Binder mutations against PemK

The target is the growth inhibitor PemK from Bacteroidota.

Target sequence: MMYNQGDIVIIKFPFSDLPEVKKRPALVISNDKVNCTGDYLLVQITSKIKNDGLSFKLSPEDFVNNKSLPLESYIRLHKIFLLNSNLILSKATSIKDVCLSEITKNIIKLIN

Starting minibinder: SNYDAEKALNSKNRDDQETYMLLVEFLHDEGAPLDGGDIRRVIKKARELGFKDIARELQAIIS

The two are predicted to dock like this:
């Protein structure tokens, strides 16, 4: 098993709002029950500011060892997708457990 | 940002080098101030370090 919940990974994914396949960061939100299958539940990361109340901003202190992404980064809480490990290229960094818990809490609010 | 390009590319940590190079496409698409010369420098470094697939993909961006 290569990736863990809370990892920020670089993926090759054709997002529905993009004209072509792009390499982008995404957050692993699935636990080992899913991850051991080789499939991962991910949530989109963007640098674009949106005014719809569906963004969670990542601050530098949210990253393990302060190893942040090179741009201001937002979790798009509703843009959840399944991807096989073959389309995950590498691990860029990870977020702290307290941040991961807050993100998953906010995602759950969208479906309960 | 803690993700310093010069630090990543000159690091002994191959994973940090690879990660930065993979993010160059994302940086370009998001409008970061990268020009063709910046991308060519990353391509040259990728070839020197043996990241052949990354170098090919980045070359396609500027072709």
């Amino acid at each position: 098993m290569m990736y863990n919940q809370g990892d920020i990974v670089i993926i090759k994914f054709p997002f529905s709002d993009l004209p072509e396949v792009k390499k982008r960061p995404a957050l692993v939100i699935s636990n080992d029950k899913v991850n051991c299958t080789g499939d991962y539940l991910l949530v989109q990361i963007t640098s674009k500011i949106k005014n719809d109340g569906l963004s969670f901003k990542l601050s530098p202190e949210d990253f393990v060892n302060n190893k942040s992404l090179p741009l201001e980064s937002y979790i798009r809480l509703h843009k959840i997708f399944l991807l096989n490990s073959n389309l995950i290229l590498s691990k860029a960094t990870s977020i702290k457990d307290v941040c991961l818990s807050e993100i998953t809490k906010n995602i759950i609010k969208l479906i309960n | 940002s803690n993700y310093d390009a010069e630090k990543a590319l000159n690091s002994k940590n191959r994973d940090d080098q690879e990660t930065y190079m993979l993010l160059v496409e994302f940086l370009h698409d998001e409008g970061a101030p990268l020009d063709g010369g910046d991308i060519r420098r990353v391509i040259k470094k990728a070839r020197e370090l043996g990241f052949k697939d990354i170098a090919r993909e980045l070359q396609a961006i500027i072709s």

Nothing here was measured; all structures and outcomes are computational predictions.

Round 1 combined D4→Y and F26→W in the binder. D4, on helix 1, had no consistent partner, while F26, on helix 2, lay against target R24 and P25. Predicted binding improved greatly, and this variant became the reference, the base for further mutations. Y4 hydrogen-bonded to the target's S68 backbone and rested on P70, while W26 extended the old contacts to P70 and L71. Binder T19 gained a hydrogen bond to target S90, though Y3 lost its packing and D16 and D29 their salt bridges. The rings probably covered the target's nonpolar loop residues better, but neither can be credited alone.

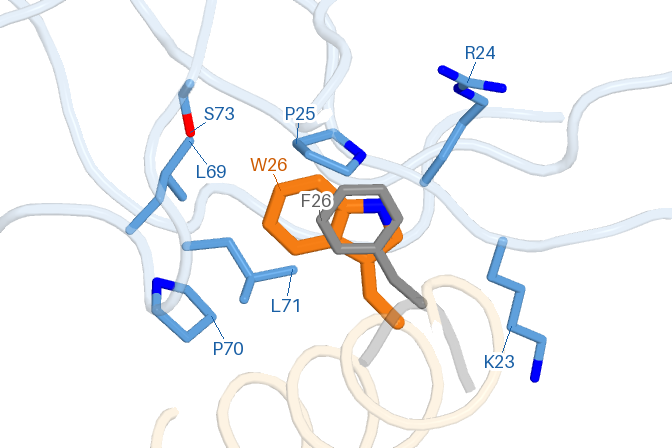
F26→W near target R24, P25, P70 and L71, with the old side chain gray, the new one orange and target residues blue. Each close-up shows one of several predicted models, with close polar atoms joined by dashes; only those that persist from model to model count as bonds in the text.

Round 2 tried T19→F on helix 2, where threonine bonded to target S90 and touched A92. Predicted affinity fell sharply. The binder could not be placed reliably; a ring with no hydroxyl may have both crowded the site and cost the bond.

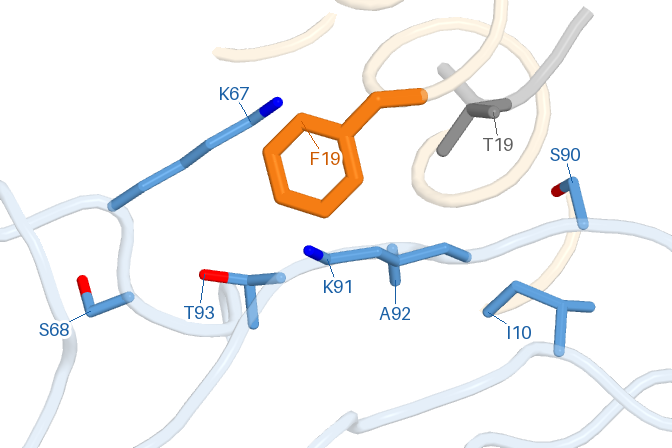
T19→F near target S90, K91 and A92.

Round 3 paired L23→S with W26→Q. The leucine had touched target I10 and P70, and the tryptophan R24, P25, P70 and L71. The modelled interaction became much weaker. No dependable complex emerged, plausibly because two smaller, polar residues stripped away central hydrophobic surface.

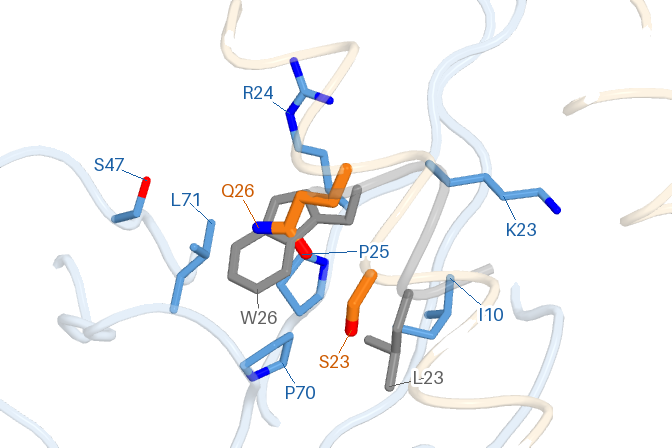
L23→S and W26→Q near target I10, P25, P70 and L71.

Round 4 made Y4→R and D29→E. Y4 had engaged target S68 and P70, whereas D29 only grazed K22 and K23. Predicted binding was greatly reduced. R4 kept the backbone bond but left P70, and E29 formed a salt bridge with K22. Other polar contacts came and went, with T19 losing its bond to target S90. Removing the ring may have outweighed the gains, although neither mutation was tested alone.

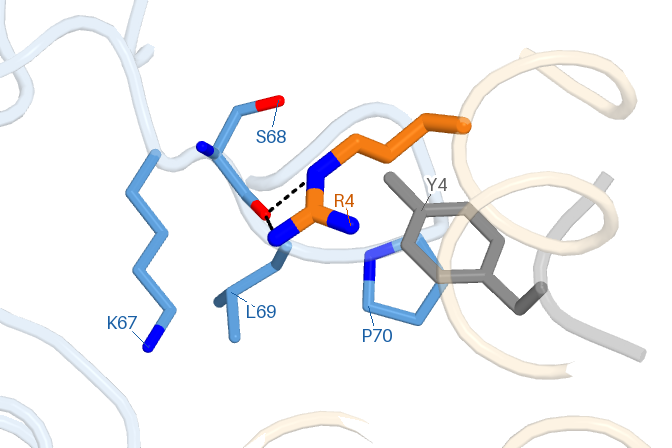
Y4→R near target S68 and P70, with the old binder overlaid on the new pose.

In round 5, L22→F replaced a leucine nestled against target I10, K23 and L89. Predicted affinity decreased. Phenylalanine reached the same residues, so the contacts do not explain the loss; perhaps a flat ring fitted less well.

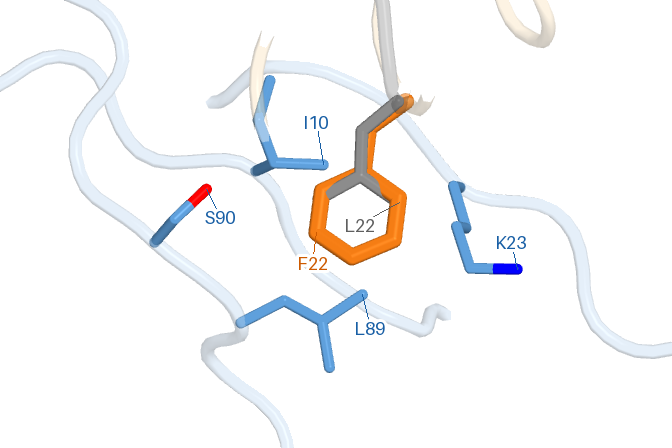
L22→F near target I10, K23 and L89.

Round 6 introduced T19→E at the contact with target S90 and A92. The result was a far weaker modelled interaction. The binder's placement was uncertain, but a longer, charged side chain may have been hard to bury against that strand.

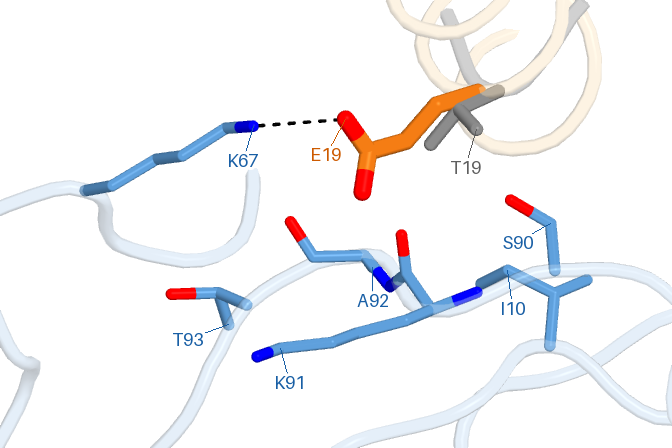
T19→E near target S90, K91 and A92.

Round 7 tested L27→M, where leucine leaned on target P70 and L71. Predicted binding improved, and M27 joined the reference. Its partners stayed the same, leaving the cause open, though flexible methionine might have followed the loop's shape more closely.

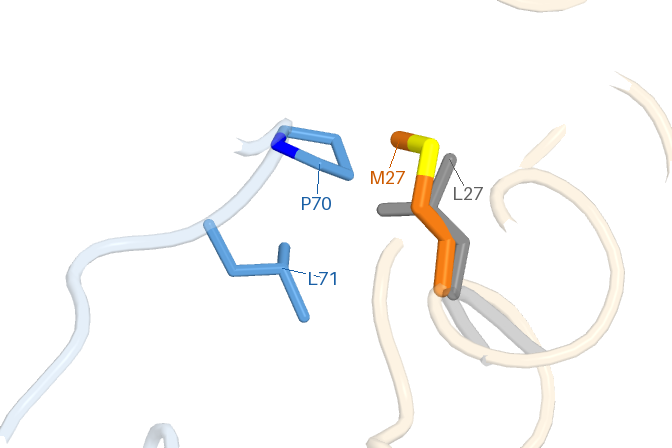
L27→M near target P70 and L71.

Round 8 applied L23→V to the leucine spanning target I10 and P70. Predicted affinity dropped steeply. Valine retained only P70, suggesting that this position needed reach as well as hydrophobicity. Valine is also less suited to helices.

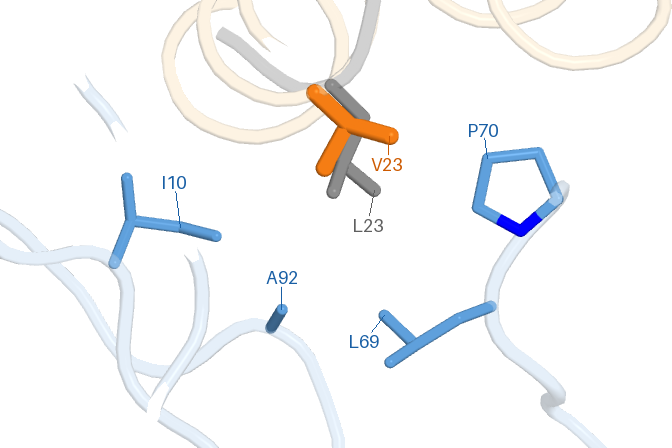
L23→V near target I10 and P70.

Round 9 combined T19→L, at target S90 and A92, with M27→F, at target P70 and L71. The modelled interaction weakened greatly. With no trustworthy arrangement to inspect, either the missing hydroxyl or added bulk at either site could have been responsible.

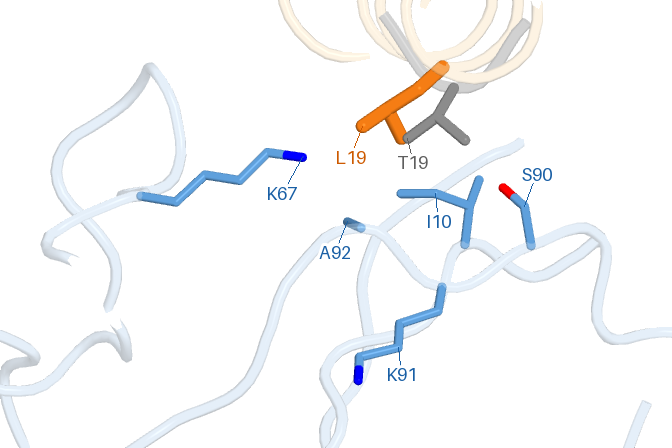
T19→L near target I10, S90 and A92.

Round 10 brought T19→H and E57→W. T19 had contacted target S90 and A92, and E57, on helix 4, had formed a salt bridge with target K23. Predicted binding was much reduced. The complex was too uncertain to read; crowding at 19 and loss of the charge pair were both plausible causes.

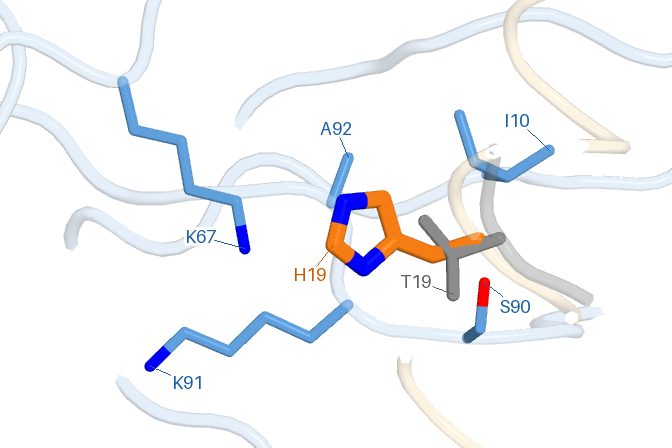
T19→H near target S90, K91 and A92.

Round 11 made E18→L and E25→Q on helix 2. E18 had no regular partner, and E25 was salt-bridged to target K23. Predicted affinity increased, and both mutations entered the reference. L18 brushed target L89 and S90, while Q25 hydrogen-bonded to K23. Leucine may have offered a better neighbor for L89, and binder E57 may have made a second acid at K23 unnecessary, but the effects were not separated.

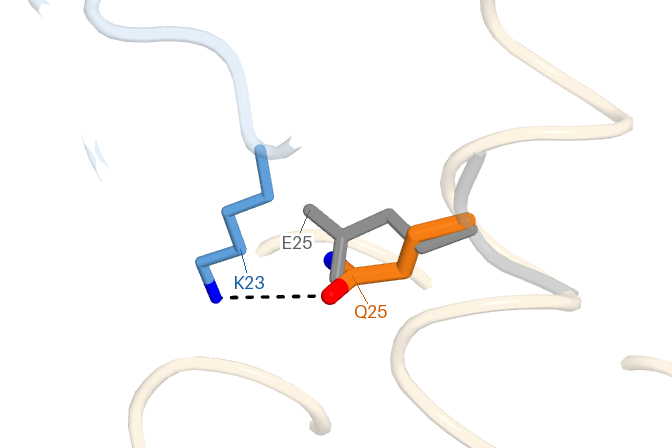
E25→Q near target K23.

Round 12 paired L18→T with T19→N, changing the light contact with target L89 and S90 and the adjacent hold on S90 and A92. A large decrease in predicted affinity followed. T18 lost contact, while N19 kept threonine's partners and added target I10 and a bond to the K91 backbone. Binder D16 and E30 also gained polar contacts, but L22 left target K23 and L89, and Q25 lost its bond. The helix may have shifted, trading useful packing for less valuable contacts.

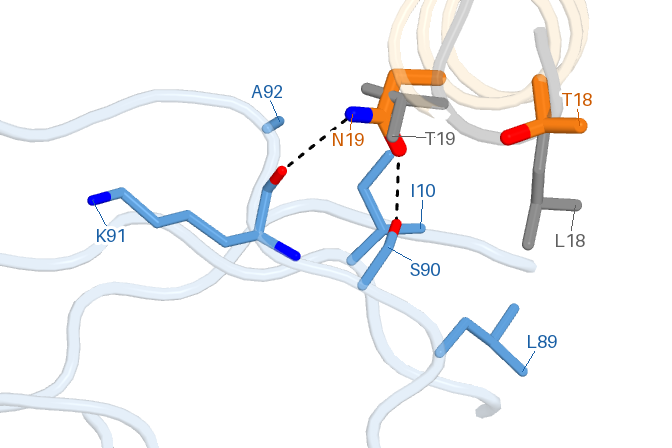
L18→T and T19→N near target I10, L89, S90 and K91.

Round 13 tried Q59→E at a helix 4 position with no lasting target contact. Predicted binding was essentially unchanged, and the reference kept Q59. Glutamate found no partner either, probably because it lay too far from PemK.

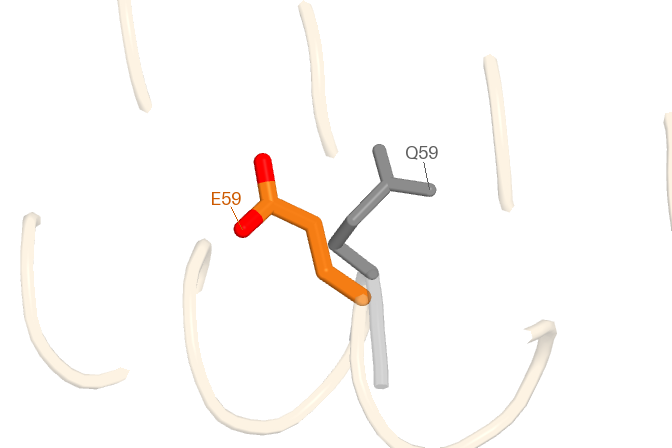
Q59→E, with no target residue near enough to draw.

Round 14 placed L22→Q where leucine met target I10, K23 and L89. The modelled interaction got far weaker. Glutamine kept those neighbors and added a hydrogen bond to target S90, which presumably did not repay the cost of burying an amide among nonpolar side chains.

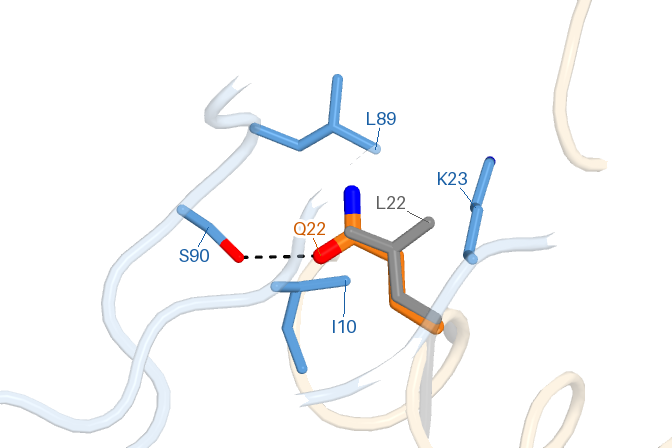
L22→Q near target I10, K23, L89 and S90.

Round 15 joined L18→V to E57→R. L18 had skimmed target L89 and S90, and E57 had paired with target K23. Predicted binding was reduced. V18 made no steady contact, R57 lay against target E20 instead of K23, and Q25 also lost K23, although Y4 gained a bond to the target's L69 backbone. A positive charge near the lysine was probably unfavorable, but shortening residue 18 may have contributed.

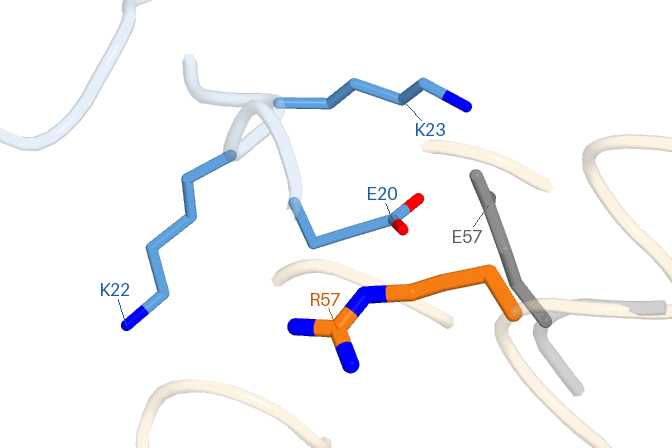
E57→R near target E20, K22 and K23.

Round 16 made L23→K and E30→R. L23 had touched target I10 and P70; E30 had hydrogen-bonded to target S47, rested against S47 and L71, and bonded to K48 through its own backbone. Predicted affinity decreased markedly. No reliable binding mode remained, perhaps because lysine put charge on a hydrophobic patch, arginine disrupted the loop contacts, or both.

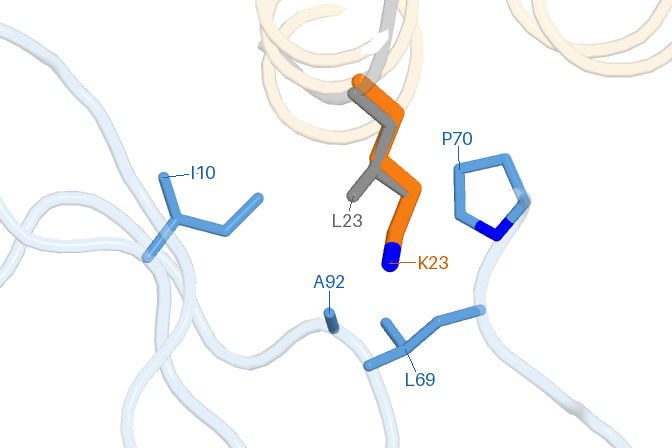
L23→K near target I10 and P70, with the variant overlaid on the reference pose.

The best design was the round 11 variant, carrying D4→Y, E18→L, E25→Q, F26→W and L27→M. Its predicted binding was much improved over the start, and its interface was modelled with confidence.

Final sequence: SNYYAEKALNSKNRDDQLTYMLLVQWMHDEGAPLDGGDIRRVIKKARELGFKDIARELQAIIS

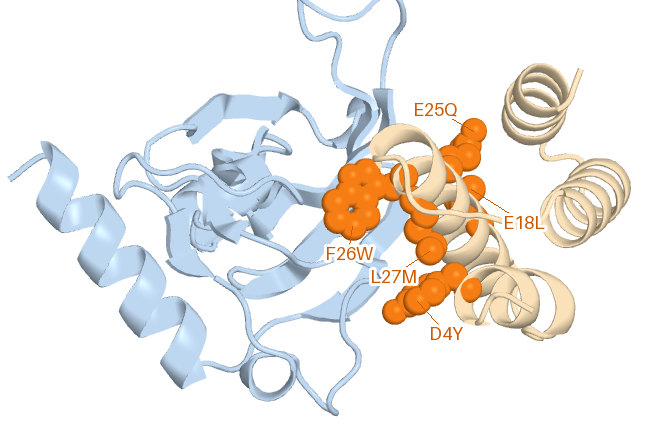
The final complex, with PemK pale blue, the binder pale orange and side chains that differ from the start as orange spheres.

Against PemK, the predictions favor a hydrophobic face on binder helix 2: leucines at 22 and 23 against target I10, tryptophan at 26 spanning target R24, P25, P70 and L71, and methionine at 27 on the P70 and L71 loop. Tyrosine at 4 covers that loop from helix 1, though it and W26 were only judged in combinations. Position 19 favors small, hydroxyl-bearing threonine beside target S90 and A92; every variant replacing it was predicted to bind far more weakly.

Around this core, the favored design has L18 near target L89, Q25 and E57 at target K23, D29 at target K22, and E30 at target S47 and K48, although their individual contributions were not isolated. The predictions argue against polar or charged residues in the hydrophobic center, a shorter side chain at 23, a ring at 19 or 22, and probably positive charge near target K23. Extra hydrogen bonds did not appear to make up for lost hydrophobic fit.